# A minibinder against a PKD domain-containing protein from Nonomuraea zeae

The starting design was an 86-residue helical minibinder, modelled against a sequence from a PKD domain-containing protein of Nonomuraea zeae. All structures and outcomes described here were computed, and none was measured in an experiment.

Target sequence: MCIRERISILAIDLSAGPGQSDAAGCYMPPVHFQTSVESSRQGVWVSYAWLVDGKSVSSGRSWVPEDEYTAFVTSGQYMLKAGHHTVTLRVTSPSATSKSLSFDVCALETW

Starting design: MSKEEYVDELWAILLRIQDNDGKVSKKEVKEARKLIKKIAKLDPDGKKGLKIINEAIKEYSKDKKSRIKFYRKMAKIIAILMGIDQ

Predicted complex (target, then binder):
């Protein structure tokens, strides 16, 4: 019986521009995502991709130190259009899992 | 320097303002306008950006709300330069 490595993705944190995110329920672009990935094993590379609205916008890997069980995972900065979006962190190695966050982006200027 | 490099520098300014809670300095305003002027020589969308930043500078005031409005104008300029519909 092979025991798979367990990977879990913590809540995705969203960073955005200053302004009306809480009051209006939307975020001012550009947006940036980050989270931590927990691994059952130490000393491993976590391979991942960030997807926005189902499209891969970046990929990479993060190191779980030999004395830790967590890798910090960050994205780039994205200028997204106004409206509803979903970001997904897709981990492909050492085990397959994903986590998503849905959010709204504010219009940059109202008439 | 190429148009893309000027736009990258404008991005860097926007992200510094974002990291500084929307607080923008007079030096950053001057730097951003200078970059947009250079882009305007290479791309008609830079001319749109120059109009937007000049209007934002006229509206710039002494309170937090005008700093946030300036951030929004900067982000709009960058979105235009990247071809992103707002």
């Amino acid at each position: 019986m092979c025991i798979r490595e367990r990977i879990s993705i913590l809540a995705i944190d969203l960073s955005a521009g200053p302004g009306q995110s809480d009051a209006a329920g939307c975020y001012m672009p550009p947006v940036h995502f980050q989270t931590s990935v927990e691994s059952s094993r130490q000393g491993v590379w976590v391979s991942y991709a960030w997807l926005v609205d189902g499209k891969s916008v970046s990929s990479g890997r993060s190191w779980v130190p030999e004395d830790e069980y967590t890798a910090f995972v960050t994205s780039g900065q994205y200028m997204l259009k106004a409206g509803h979006h979903t970001v997904t962190l897709r981990v492909t190695s050492p085990s397959a899992t994903s986590k998503s966050l849905s959010f709204d982006v504010c219009a940059l200027e109202t008439w | 320097m190429s148009k893309e490099e000027y736009v990258d520098e404008l991005w860097a300014i926007l992200l510094r303002i974002q990291d500084n809670d929307g607080k923008v300095s007079k030096k950053e305003v001057k730097e951003a306008r200078k970059l947009i002027k250079k882009i305007a020589k290479l791309d008609p969308d830079g001319k749109k950006g120059l109009k937007i930043i000049n209007e934002a500078i006229k509206e710039y005031s002494k309170d937090k709300k005008s700093r946030i409005k300036f951030y929004r104008k900067m982000a709009k300029i960058i979105a235009i330069l990247m071809g992103i519909d707002q």

The binder sat on a largely nonpolar patch of target loops, using helices 1 and 4 and its C-terminal tail. From helix 1, W11, L14 and L15 covered target P30, Q77 and M79, while Q18 lay against target A16 and G17 and hydrogen-bonded to the backbone of target P30.

On helix 4, Y71 rested on target G17 and P18 and hydrogen-bonded to the backbone of target P29. Binder R72 met target M28, and binder A75 and K76 met target L108. Binder I78, A79, M82 and I84 gathered around target M79.

## A75M

The A75M substitution reduced predicted affinity for the target. Binder A75 had sat against target L108, and with methionine there the complex could not be modelled reliably. The longer side chain probably lacked room where helix 4 approached the target.

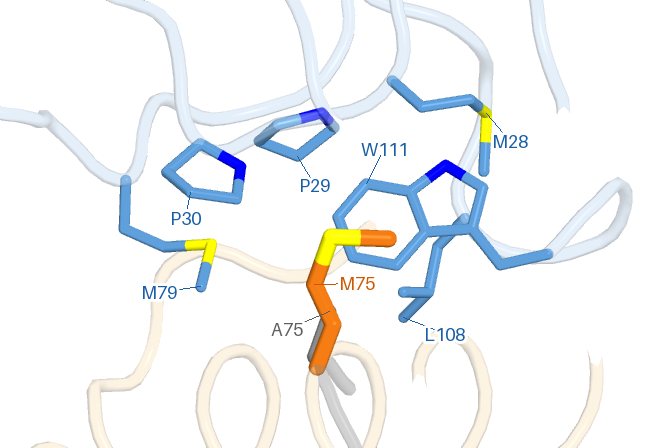
A75M near target M28, P29, P30, M79, L108 and W111, with the old side chain in gray, the new one in orange and target residues in blue. These views use one predicted model apiece and draw its polar contacts as dashes; some don't hold up in repeat predictions, and the text doesn't count them.

## D85E

The D85E variant's predicted binding was on par with that of the current lead, still the starting design. In the binder's tail, D85 had only grazed target K81. The longer glutamate came near the like charge of target E109, and binder Q86 lost contact with target L108. Neither change appeared to matter much, and D85 was retained.

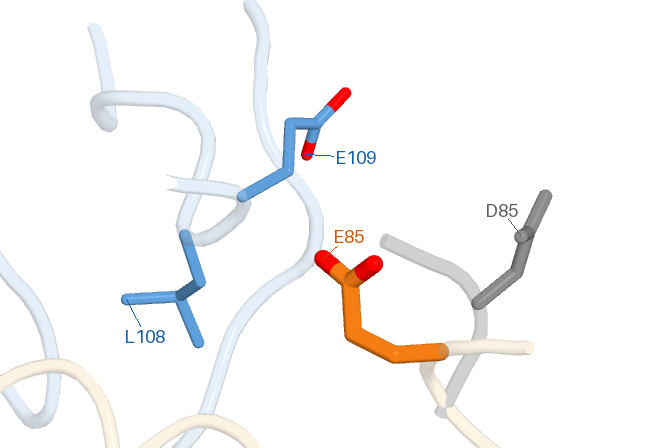
D85E shown with target L108 and E109.

## L15M

There was reason to expect that L15M made binding weaker. Binder L15 had leaned on target Q77, whereas the methionine variant had no dependable placement. Both side chains are nonpolar, so the branched, less flexible shape of leucine may have been what suited this site.

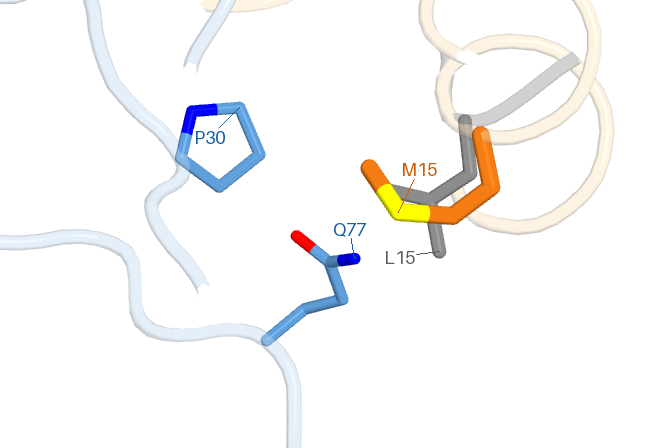
L15M beside target P30 and Q77.

## K76L

Versus the current lead, the K76L variant was predicted to be the stronger binder. Lysine on helix 4 had contacted target L108, and leucine kept that contact while also resting against target E109. A nonpolar side chain plausibly covered the target's leucine better than a flexible, charged one. This variant became the current lead.

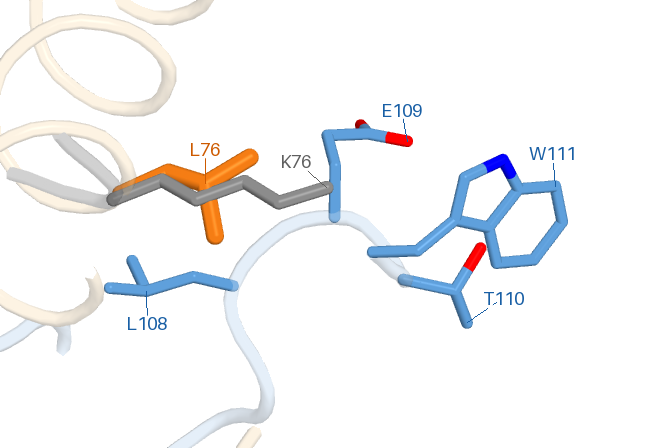
K76L with target L108, E109, T110 and W111.

## I78Y

The modelled grip of the I78Y variant loosened sharply. Binder I78 had been part of the nonpolar cluster around target M79, and no credible pose emerged with tyrosine. A bulky ring with a polar tip probably could not fit within that cluster.

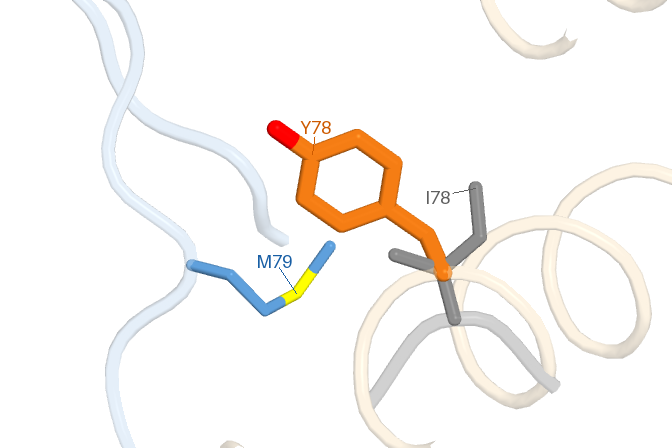
I78Y next to target M79.

## W11F

The W11F substitution lowered predicted affinity. Phenylalanine touched target P30, Q77 and M79, just as tryptophan had, but the surrounding interface shifted. Binder Q18 lost its contacts with target A16 and G17 and its hydrogen bond to target P30. Binder R72 and L76 reached target W111, and R72 bonded to the backbone of target G19, but these gains apparently did not make up for the loss.

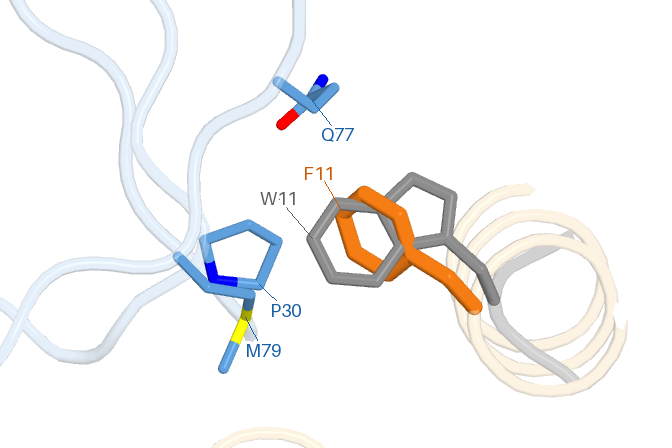
W11F against target P30, Q77 and M79.

## Q86R

Computed binding of the Q86R variant was weaker than that of the current lead, in which the binder's terminal glutamine only brushed target A82 and E109. The arginine residue formed a backbone hydrogen bond to target K81, and helix 4 gained contact with target W111. However, binder Y71 lost target M28 and its hydrogen bond to target P29, and binder Q18 left target A16. The new hold at the tail seemed to come at the expense of more valuable contacts.

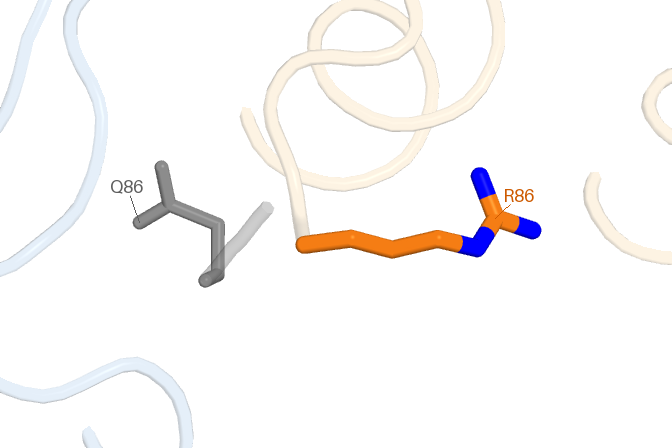
Q86R, with the old binder laid onto the new pose and no target residue close enough to be drawn.

## Y71L

Y71L was expected to make binding much weaker. In the current lead, the binder's tyrosine spanned target G17, P18, M28 and P29 and hydrogen-bonded to the P29 backbone. Leucine reached only target P18, and binder L14 and Q18 also lost contacts, although helix 4 picked up target W111. Tyrosine probably suited this loop because its ring could lie against prolines while its hydroxyl reached the backbone.

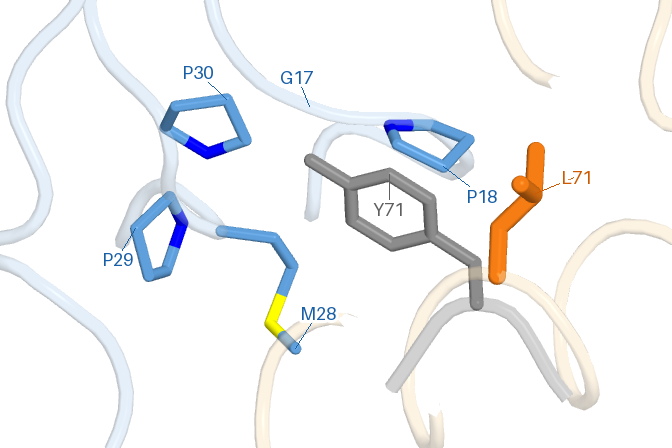
Y71L among target G17, P18, M28, P29 and P30.

## I84W

Against the current lead, the I84W variant was predicted to be by far the weaker binder. Isoleucine in the binder's tail had touched target M79 and K81, and tryptophan added target L80. Meanwhile binder A79 came off target M79, and binder R72 came off target L108. The large ring may have propped helix 4 away from the surface.

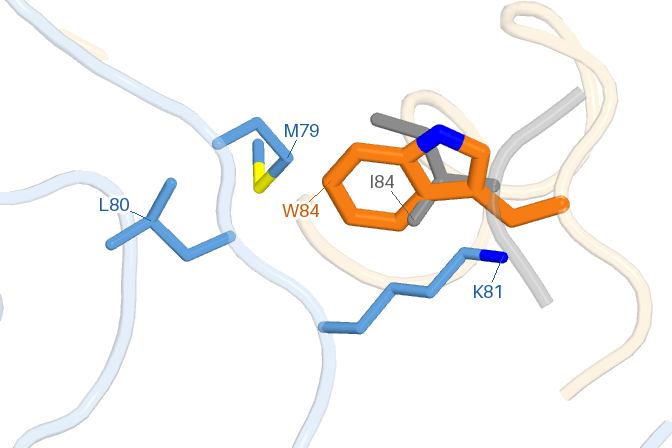
I84W alongside target M79, L80 and K81.

## L15W+A79G

With L15W+A79G, the predicted grip on the target loosened greatly. Binder L15 had contacted target Q77 and binder A79 had contacted target M79, but the variant found no convincing pose. Tryptophan may have crowded the first site, while glycine removed a methyl group and could have destabilized helix 4. Their separate effects were not resolved.

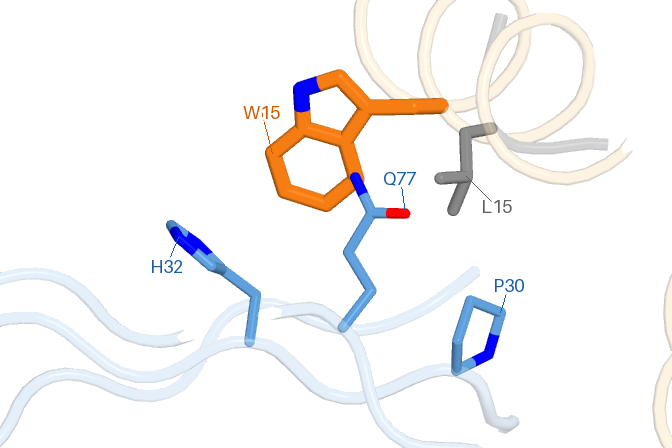
L15W near target P30, H32 and Q77.

## Y71K+R72L

The Y71K+R72L pair greatly reduced predicted affinity. Lysine replaced the binder's ring and hydroxyl at the target's proline-rich loops. Leucine replaced an arginine that, in the current lead, lay along target M28, L108 and E109 and formed a salt bridge with E109. The variant could not be placed with confidence. Losing the tyrosine might have been enough, given Y71L, so the cost of R72L remained unknown.

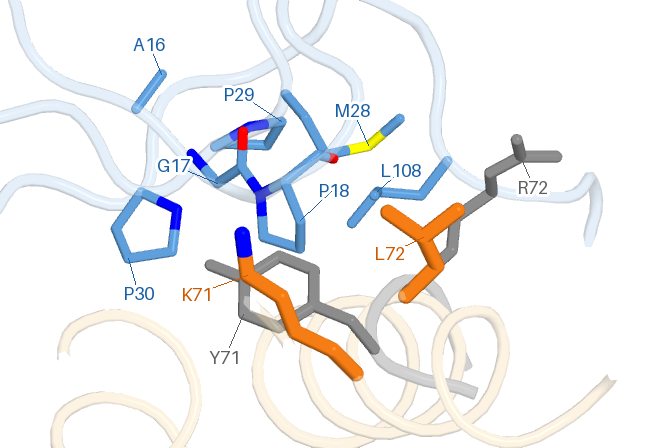
Y71K+R72L laid onto the earlier design's pose, with target A16, G17, P18, M28, P29, P30 and L108.

## W11M+A32S

The W11M+A32S variant's modelled binding was stronger than that of the current lead. Methionine kept the tryptophan's contacts with target P30 and M79 but gave up target Q77, and binder I68 eased off target P18. Binder position 32, on helix 2, had no persistent target contact as either alanine or serine.

A flexible methionine may have settled between the target's proline and methionine more easily than either aromatic residue. Neither substitution was tested alone, however, so the gain belonged to the pair. Both were carried forward with K76L as the current lead.

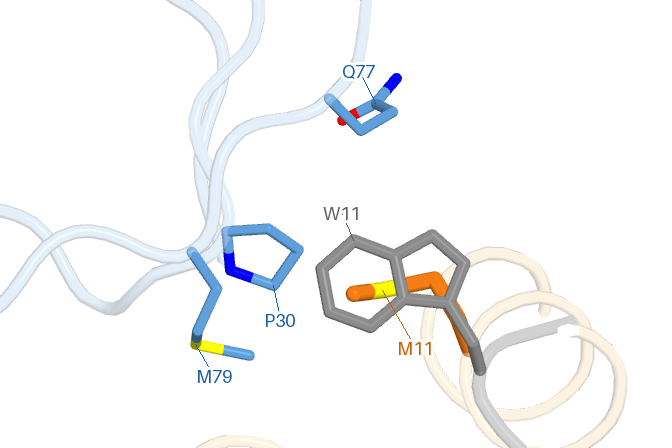
W11M with target P30, Q77 and M79.

## I68T+A75G

There was reason to expect that I68T+A75G made binding far weaker. Binder position 68 touched the target only lightly with either residue. Glycine at position 75 merely skimmed target M79 and L108, where alanine had sat firmly on L108, and binder L76 lost that leucine too. Together with A75M, this suggested that alanine was a good size for the gap, although I68T may have shared in the loss.

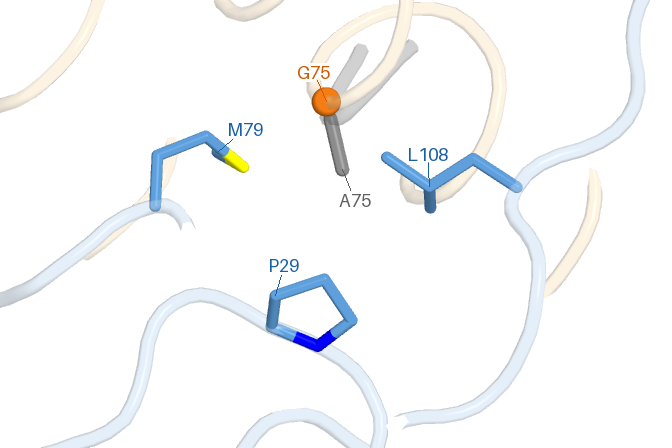
A75G near target P29, M79 and L108.

## D21E

Versus the current lead, the D21E variant was probably the weaker binder, according to the prediction. Aspartate and glutamate in this binder loop both only grazed target P18, and binder I68 regained contact with that proline. The contacts did not explain the decline.

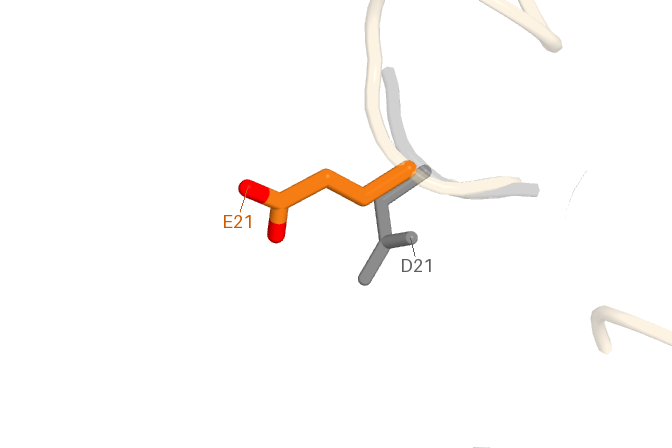
D21E, with no target residue close enough to be drawn.

## R72Q+A79G

The computed grip of the R72Q+A79G variant loosened markedly. Glutamine kept the arginine's contacts with target M28 and L108, but glycine at binder position 79 scarcely reached target M79. Binder A75 also lost target L108, while binder I68 gained target P18. Both variants containing A79G fared very poorly, which suggested a role for the alanine without isolating it.

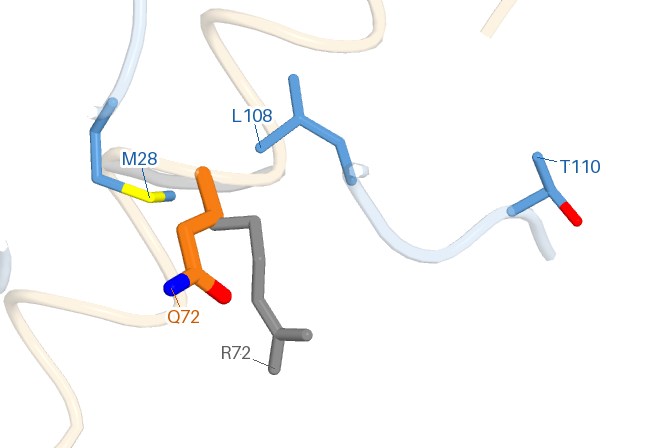
R72Q beside target M28, L108 and T110.

## D21N+Y71W

The D21N+Y71W pair cut predicted affinity substantially. Asparagine lost the binder aspartate's faint touch on target P18. Tryptophan kept target G17 and P18 and added target P30, but lacked the tyrosine's contacts with target M28 and P29, including the hydrogen bond. Binder Q18 moved from target A16 and G17 to target P18 and lost its own bond to target P30. An aromatic ring alone thus seemed insufficient at position 71, though D21N may have contributed.

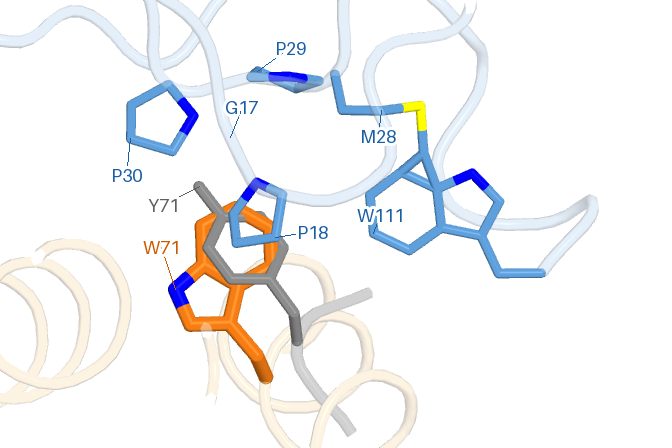
Y71W among target G17, P18, M28, P29, P30 and W111.

## I68A

Predicted binding of the I68A variant was weaker than that of the current lead. Binder I68 had brushed target P18 and M28, and alanine only brushed target G19. Such faint contacts offered little explanation, though isoleucine may have helped shield the edge of the interface.

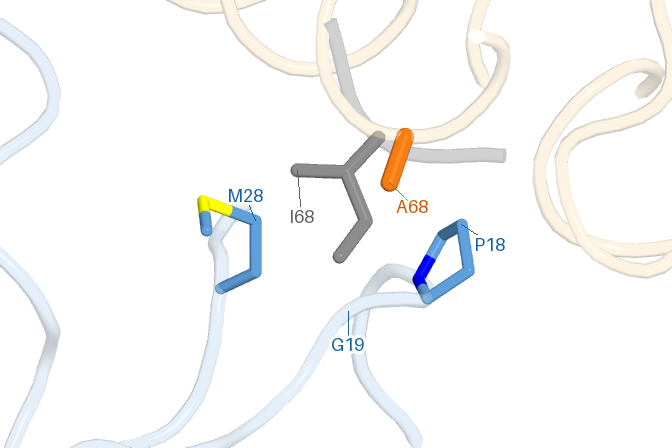
I68A near target P18, G19 and M28.

## The final design

The best design overall carried W11M+A32S+K76L. It was predicted to bind far better than the starting design, and its interface was modelled with confidence.

Final design: MSKEEYVDELMAILLRIQDNDGKVSKKEVKESRKLIKKIAKLDPDGKKGLKIINEAIKEYSKDKKSRIKFYRKMALIIAILMGIDQ

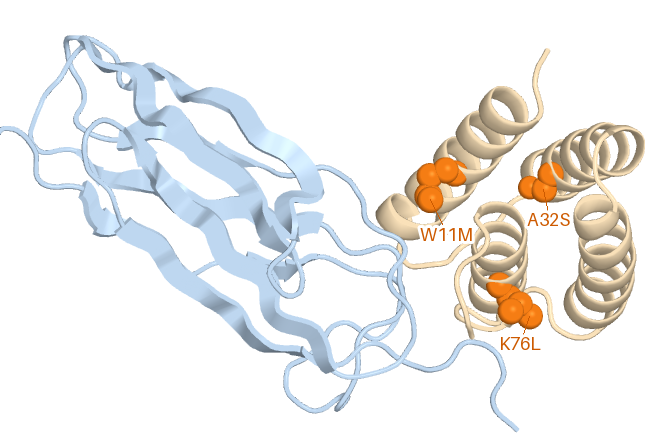
The whole final complex, with the target in pale blue, the binder in pale orange and the side chains changed by W11M+A32S+K76L as orange spheres.

## What the target wanted from a binder

The predictions favored nonpolar side chains of modest size around target P30, M79 and L108. These were binder M11 (introduced together with S32), L14, L76, I78, M82 and I84, with L15 against target Q77. L14 and M82 were never varied, so their roles rested on contacts alone. Alanine was favored at binder positions 75 and 79, where helix 4 came close to the target.

At the target's proline-rich loops, the predictions favored Y71 and Q18 on the binder, each combining close contact with a hydrogen bond to the target backbone. Binder R72 lay across target M28 and L108, but was never changed alone. Binder D21, I68 and Q86 were best left as they were despite their light contacts, while position 85 tolerated either acidic residue.

The predictions argued against large aromatic rings at binder positions 78 and 84, methionine at 15 or 75, phenylalanine at 11 and replacement of Y71. Variants with glycine in helix 4 also fared poorly, though always alongside a second substitution. New contacts at the rim, such as those with target W111, did not compensate when Y71 or Q18 lost its hold.